# Substitutions in a minibinder against a DUF2240 domain-containing protein

The target is a DUF2240 domain-containing protein from unclassified Thermoplasmata.

Target sequence: MPSEAEIIIAFIFKRSGKVELSFSEMYLTLSMDLKWFTPDNAKKFINNALKQQLLFKKAEVLRPGFEINKINVPFGFNPAGKNLYKDEKKPTEISIFDEIVEKISRKNRIKKEDIYEKIKKIEQEKNINSDVATLLVFKEFGINLEKFYEKIEIK

Starting binder: SAFWRIRENYERGRLSLVYLRGILPEVTEEDLREMRRFKRRELAGDDTIAGAFDILIDIARRLRNR

All structures and effects on binding described here are computed rather than measured.

## 1. Positions 19 and 58

Changing the binder's tyrosine 19 to phenylalanine and aspartate 58 to serine causes a large predicted loss. Tyr19, in helix 2, has no steady target contact, while Asp58, in helix 4, lies against target Tyr149. The mutant cannot be placed reliably, so the cause is unclear.

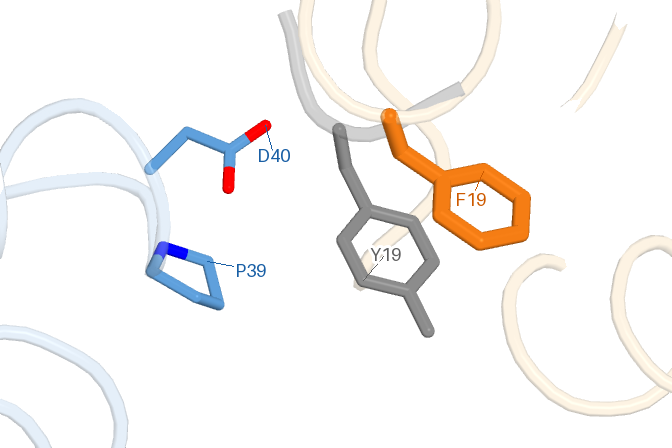
Tyrosine 19 to phenylalanine on the earlier pose, near target Pro39 and Asp40, with the old side chain gray, the new one orange and target residues blue. Here and below, any dashes link polar atoms that lie close in one sampled model; some don't hold up in repeat predictions, and the text doesn't count them.

## 2. Positions 21 and 49

With arginine 21 to tyrosine and isoleucine 49 to aspartate, computed binding goes down sharply. Arg21, in helix 2, only grazes target residues 152 to 155, whereas Ile49, in helix 4, rests on target Lys126 and Ile128. A short aspartate may cover those side chains poorly, but no dependable pose emerges to show this.

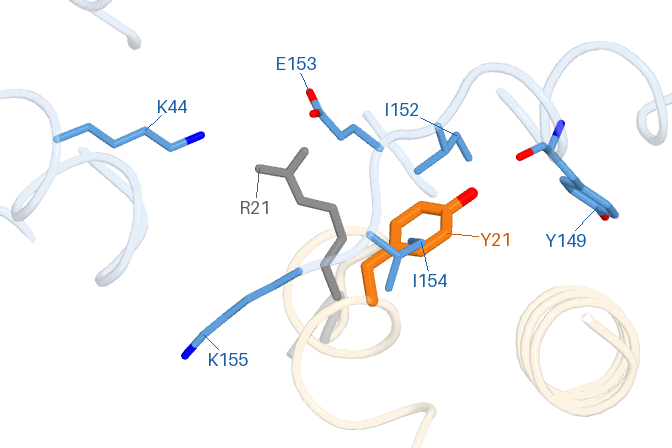
Arginine 21 to tyrosine on the earlier pose, near target Ile152 to Lys155.

## 3. Positions 14, 15, 18 and 52

This mutant combines arginine 14 to lysine, leucine 15 to isoleucine, valine 18 to threonine and alanine 52 to leucine, and is predicted to destabilize the complex greatly. The binder shifts. In its first loop, Lys14 lacks arginine's hydrogen bonds to the target backbone, and Ile15 keeps the backbone bond to target Asn129 but not to Asn127. Thr18 loses valine's bond to target Asp131. Binder residues 15, 49 and 52 all leave target Ile128, suggesting a general loosening around that hydrophobic side chain.

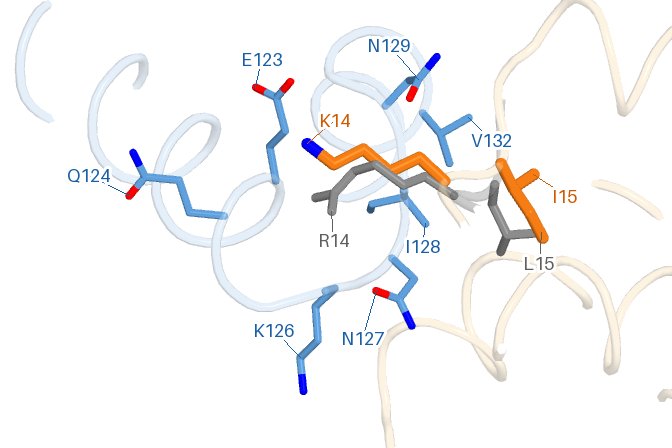
Arginine 14 to lysine and leucine 15 to isoleucine, beside target Asn127, Ile128 and Asn129.

## 4. Positions 3, 15, 50 and 63

Phenylalanine 3 to tyrosine, leucine 15 to glutamine, alanine 50 to glutamine and leucine 63 to tyrosine together give a large predicted loss. Binder residues 3 and 50 have no stable target partners, but Leu15 covers target Ile128 and Leu63, in helix 4, meets target Ile154. More polar replacements may suit these nonpolar neighbors less well, although the mutant's placement is too uncertain to tell.

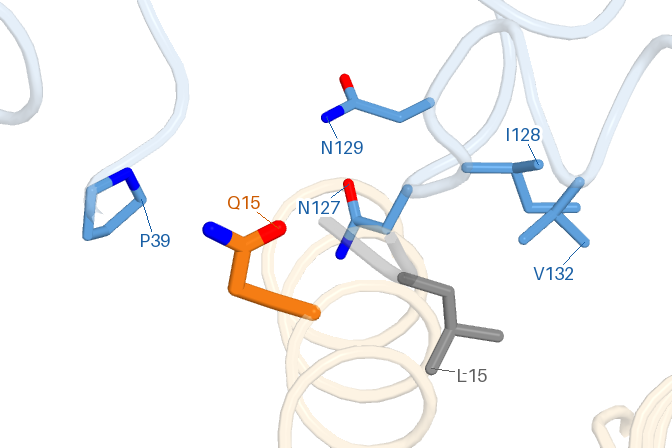
Leucine 15 to glutamine on the earlier pose, near target Asn127, Ile128 and Asn129.

## 5. Positions 17, 46, 62 and 63

Computed binding goes far down with leucine 17 to tyrosine, aspartate 46 to valine, arginine 62 to lysine and leucine 63 to isoleucine. In the running best, Leu17 hydrogen-bonds through its backbone to target Asp131, while Asp46 and Arg62 form salt bridges with target Lys126 and Glu146, respectively. Valine cannot supply the charge at loop position 46, one possible reason why no convincing complex is found.

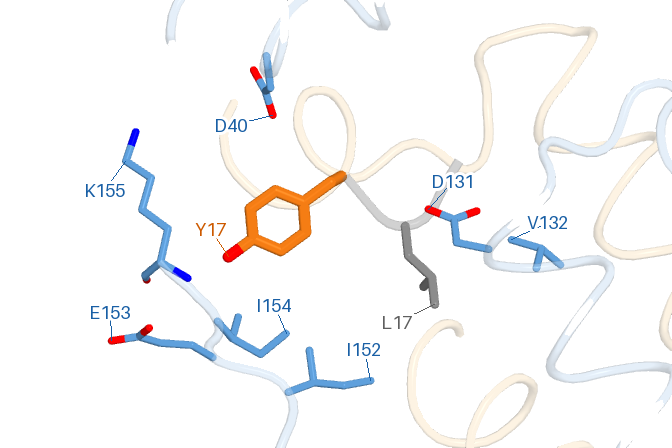
Leucine 17 to tyrosine on the earlier pose, near target Asp131 and Val132.

## 6. Positions 16, 48, 51 and 55

Serine 16 to glutamine, threonine 48 to tryptophan, glycine 51 to tyrosine and isoleucine 55 to methionine are predicted to destabilize the complex severely. Ser16 adjoins target Asn129. Along helix 4, Thr48 meets target Ile122 and Lys126, Gly51 skims Leu136, and Ile55 sits against Leu135, Leu136, Leu145 and Tyr149. Large rings may crowd this face, though the mutant has no trustworthy pose.

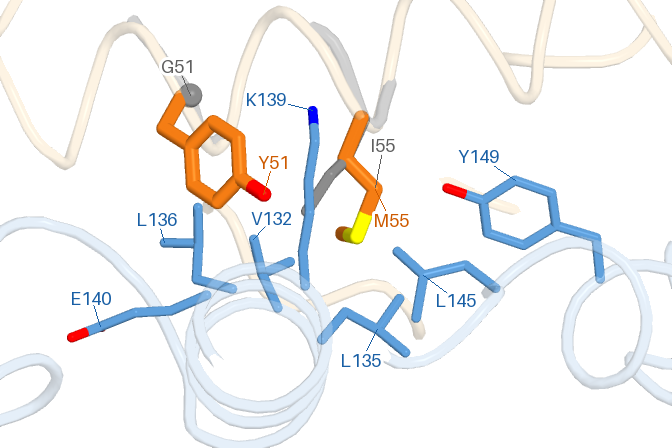
Isoleucine 55 to methionine and glycine 51 to tyrosine on the earlier pose, near target Leu135, Leu136, Leu145 and Tyr149.

## 7. Positions 21 and 63

Arginine 21 to phenylalanine with leucine 63 to proline brings a predicted loss. Phe21 finds nonpolar partners in target Leu28 and Ile152, but Pro63 gives up target Ile154 and may distort the end of helix 4. The binder moves, and its Arg14 loses the hydrogen bond to the backbone of target Lys126.

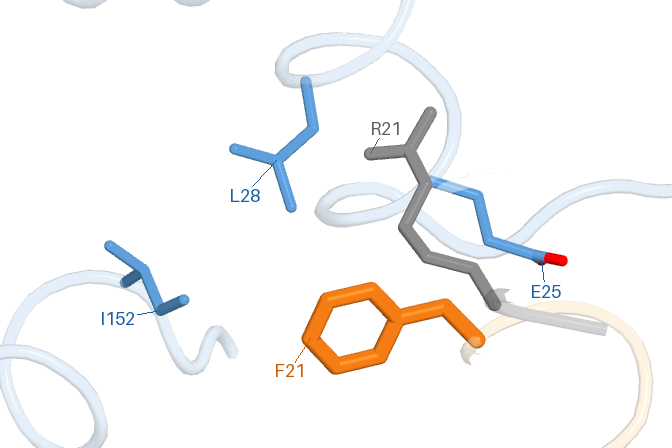
Arginine 21 to phenylalanine in the new pose, beside target Leu28 and Ile152.

## 8. Positions 15 and 16

Changing leucine 15 to proline and serine 16 to proline sends computed binding steeply down. Proline has no backbone amide hydrogen and restricts loop shape, which plausibly explains why residue 15 loses its backbone bonds to target Asn127 and Asn129. In the shifted pose, Pro16 has no lasting contact and binder Tyr10 also releases Asn127.

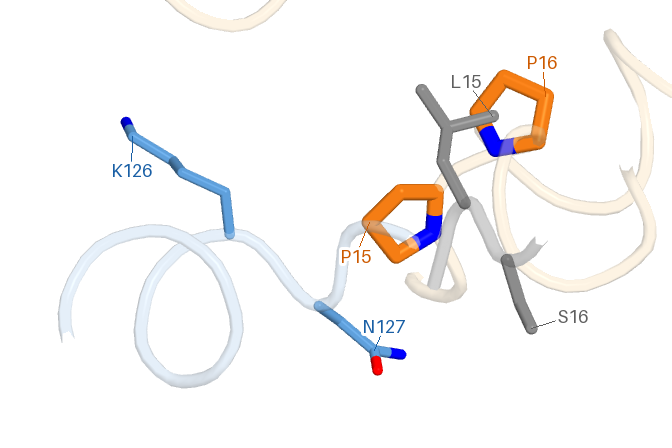
Leucine 15 to proline and serine 16 to proline in the new pose, near target Lys126 and Asn127.

## 9. Positions 21 and 62

Arginine 21 to lysine and arginine 62 to methionine leave computed binding essentially unchanged. Lys21 settles against target Glu153 and Ile154. Met62 retains contact with target Tyr149 but cannot form the salt bridge to Glu146. Either that bridge contributes little or the substitutions offset each other. The starting binder remains the running best.

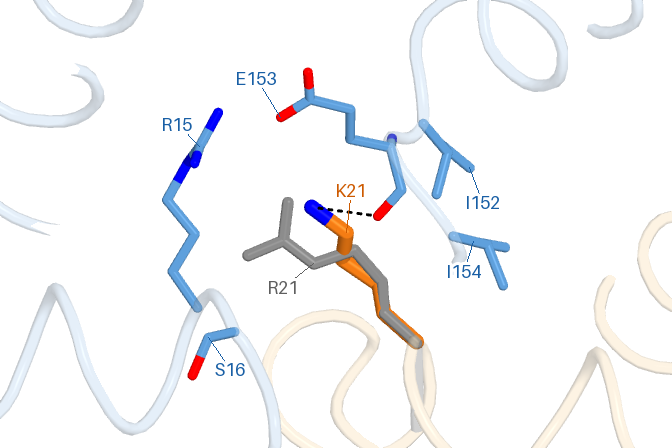
Arginine 21 to lysine in the new pose, beside target Glu153 and Ile154.

## 10. Positions 14 and 49

Arginine 14 to lysine with isoleucine 49 to glutamate gives a predicted gain. Lys14 keeps the hydrogen bond to the backbone of target Glu123, drops those to Lys126 and Ile128, and now touches Asn129. Glu49 preserves the packing against target Lys126 and Ile128 and adds a hydrogen bond to the Asn127 backbone, although binder Leu15 leaves Ile128. Glutamate's extra reach over aspartate may help, but neither substitution is tested alone. This mutant becomes the running best.

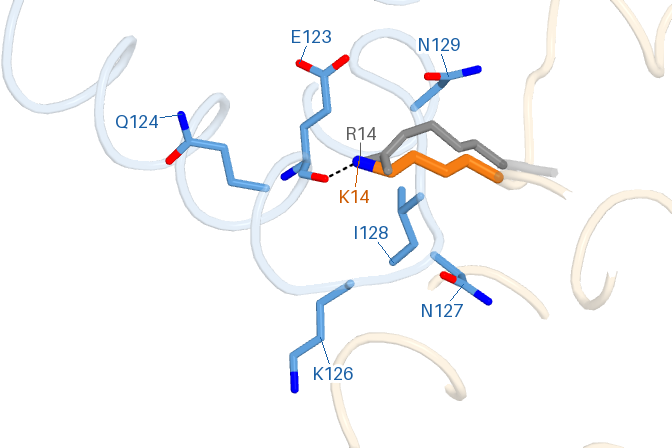
Arginine 14 to lysine in the new pose, beside target Glu123 and Asn127 to Asn129.

## 11. Positions 17, 46, 49 and 59

A large predicted loss follows leucine 17 to alanine, aspartate 46 to proline, glutamate 49 to glutamine and isoleucine 59 to histidine. In the running best, Leu17 contacts target Phe75 and Asp131, and Ile59, in helix 4, contacts Tyr149 and Ile154. The mutant reduces hydrophobic surface at these positions and removes the acidic side chains beside target Lys126. Either change could matter, and no reliable pose is obtained.

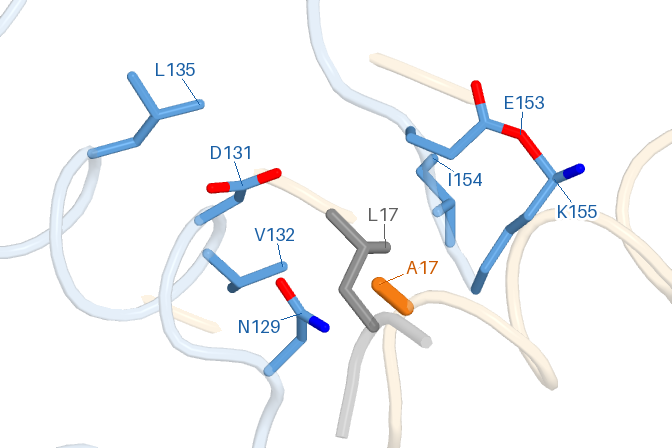
Leucine 17 to alanine, near target Asp131, Val132 and Leu135.

## 12. Positions 14, 18, 49 and 63

Lysine 14 to arginine, valine 18 to glycine, glutamate 49 to leucine and leucine 63 to alanine are together predicted to stabilize the complex. The substituted residues themselves make fewer contacts. Arg14 lacks the bond to target Glu123, Gly18 gives up target Phe11, Lys14 and Val73 and the bond to Asp131, and Ala63 leaves Ile154. Leu49 still lies on target Lys126 and Ile128, without glutamate's hydrogen bond.

The binder, however, adopts a new position. Its Glu11 and Gly13 replace Tyr10 and Leu15 as backbone partners of target Asn127, and Arg21 gains a salt bridge to target Glu93. Smaller residues at 18 and 63 may permit this reseating, though no single substitution can be credited. This mutant is now the running best.

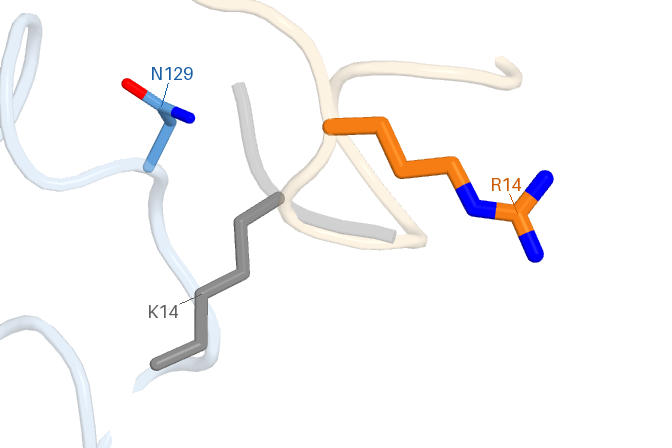
Lysine 14 to arginine in the new pose, near target Asn129.

## 13. Positions 15, 21, 58 and 66

With leucine 15 to alanine, arginine 21 to lysine, aspartate 58 to serine and arginine 66 to tryptophan, computed binding goes down heavily. Binder residues 15 and 58 remain peripheral. Lys21 keeps the bridge to target Glu93 but approaches the like charge of Lys90, and the terminal Trp66 loses arginine's hold on target Ile154 and Lys155. New helix 1 contacts with target Met32 and Lys35 apparently do not compensate, and binder Glu11, Leu49 and Leu56 release target Asn127, Ile128 and Val132, respectively.

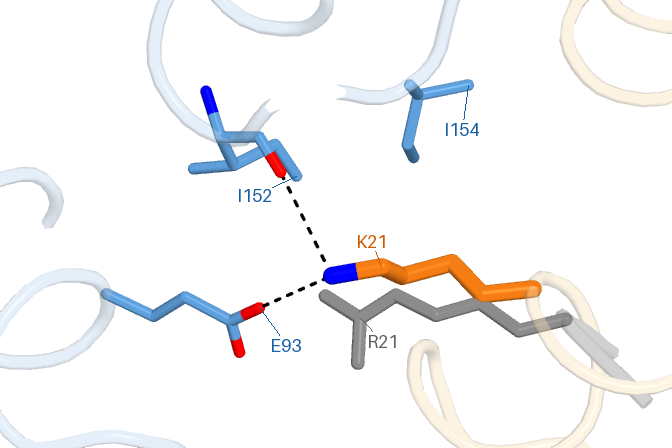
Arginine 21 to lysine in the new pose, beside target Glu93, Ile152 and Ile154.

## 14. Positions 15 and 17

Leucine 15 to phenylalanine and leucine 17 to tryptophan produce a large predicted loss. Phe15 reaches target Met32 and bonds through its backbone to Asn129. Trp17 keeps leucine's contacts with target Asp131 and Leu135 and adds Phe97, Phe148, Ile152 and Ile154. The only reported packing loss is between binder Leu56 and target Val132, so the contacts do not readily explain the result.

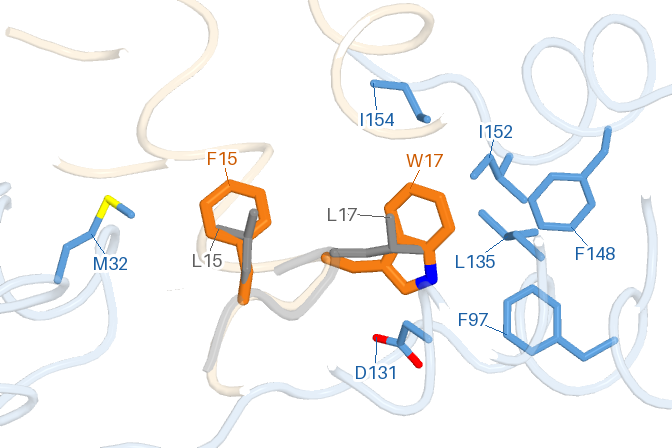
Leucine 17 to tryptophan and leucine 15 to phenylalanine in the new pose, among target Met32, Phe97, Leu135 and Phe148.

## 15. Positions 11, 12, 55 and 56

Glutamate 11 to glutamine, arginine 12 to glutamine, isoleucine 55 to leucine and leucine 56 to glutamine are predicted to destabilize the complex strongly. Binder residues 11 and 12 end helix 1 beside target Asn127. Ile55 covers target Leu135, Leu136 and Leu145, and Leu56 covers Val132. A polar glutamine or a differently branched leucine may fit this hydrophobic patch poorly, but the mutant's pose is unresolved.

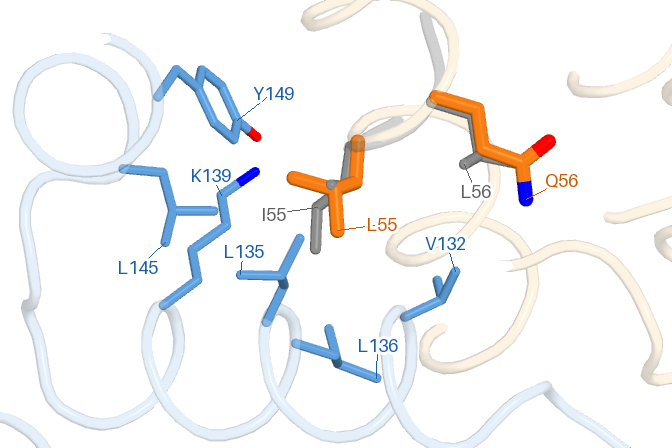
Isoleucine 55 to leucine and leucine 56 to glutamine on the earlier pose, near target Val132, Leu135, Leu136 and Leu145.

## 16. Positions 21 and 24

Computed binding goes down substantially with arginine 21 to lysine and leucine 24 to phenylalanine, both in helix 2. Phe24 makes fuller contact with target Ile154, but Lys21 lacks arginine's bridge to Glu93 and its bond to the Ile152 backbone. The binder shifts, gaining contacts with target Asn129 while its Glu11 and Gly13 release Asn127. It also trades Leu56 for Leu17 against target Val132. The larger ring may be displacing it.

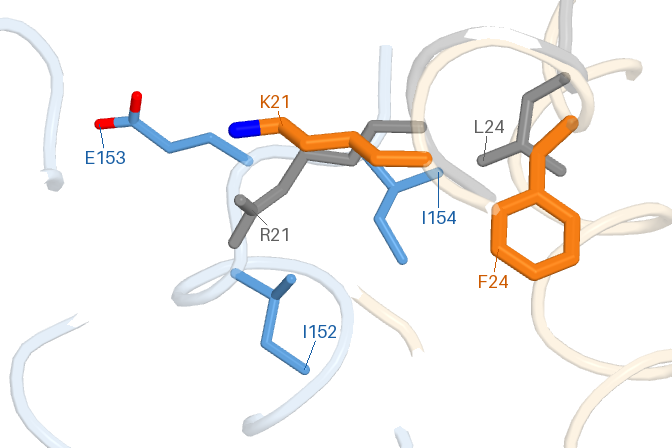
Arginine 21 to lysine and leucine 24 to phenylalanine in the new pose, beside target Ile152, Glu153 and Ile154.

## 17. Positions 10, 14, 16 and 17

Tyrosine 10 to threonine, arginine 14 to glutamine, serine 16 to alanine and leucine 17 to phenylalanine result in a large predicted loss. Binder residues 10, 14 and 16 only brush the target before and after, while Phe17 adds target Phe148 to leucine's contacts. The cost may lie elsewhere, since binder Gly13 loses its bond to target Asn127 and Leu49 leaves Lys126 and Ile128.

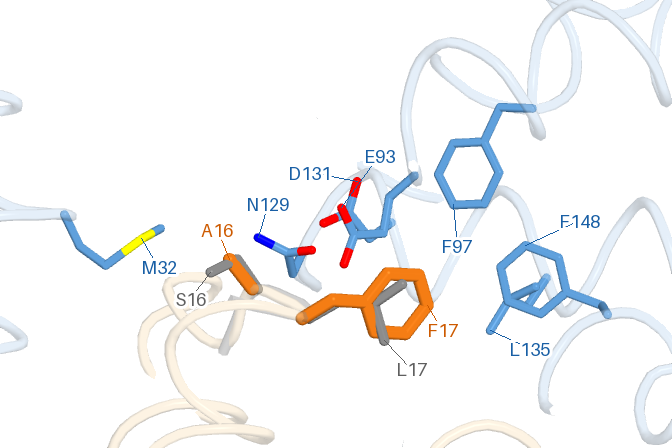
Leucine 17 to phenylalanine and serine 16 to alanine in the new pose, near target Met32, Asp131, Leu135 and Phe148.

## The final design and the target's preferences

Mutant 12 is the best design overall, with a confidently modelled interface and a large predicted gain over the start. Its net substitutions are valine 18 to glycine, isoleucine 49 to leucine and leucine 63 to alanine.

Final binder: SAFWRIRENYERGRLSLGYLRGILPEVTEEDLREMRRFKRRELAGDDTLAGAFDILIDIARRARNR

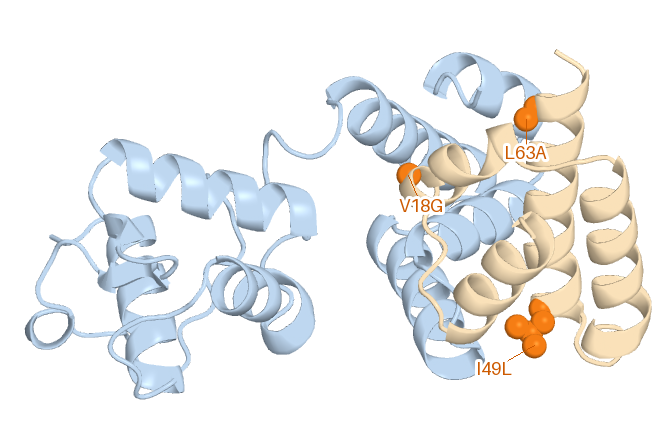
The final complex, with the target pale blue, the binder pale orange and the side chains that differ from the start as orange spheres.

The predictions favor an aliphatic face on helix 4, with Leu49 against target Lys126 and Ile128, Ile55 against Leu135, Leu136 and Leu145, Leu56 against Val132, and Ile59 against Tyr149 and Ile154. Position 49 also accommodates glutamate in the earlier pose. Complementary charges border this face, pairing binder Asp46, Arg21 and Arg62 with target Lys126, Glu93 and Glu150, respectively, while binder Arg66 holds the target's C-terminal end. The backbones of binder Glu11 and Gly13 engage target Asn127, and that of Leu17 engages Asp131. Small residues at binder positions 18 and 63 accompany the best pose.

Because every mutant carries several substitutions, the warnings are tentative. The predictions disfavor prolines at binder positions 15 and 16, loss of the acid at 46, polar residues at 56 and 59, and added bulk at 24, 48 and 51. Every mutant with an aromatic residue at 17 or 21 shows a predicted loss, even when the ring adds contacts, so extra packing is best avoided if it disturbs the hold on target Lys126 to Val132.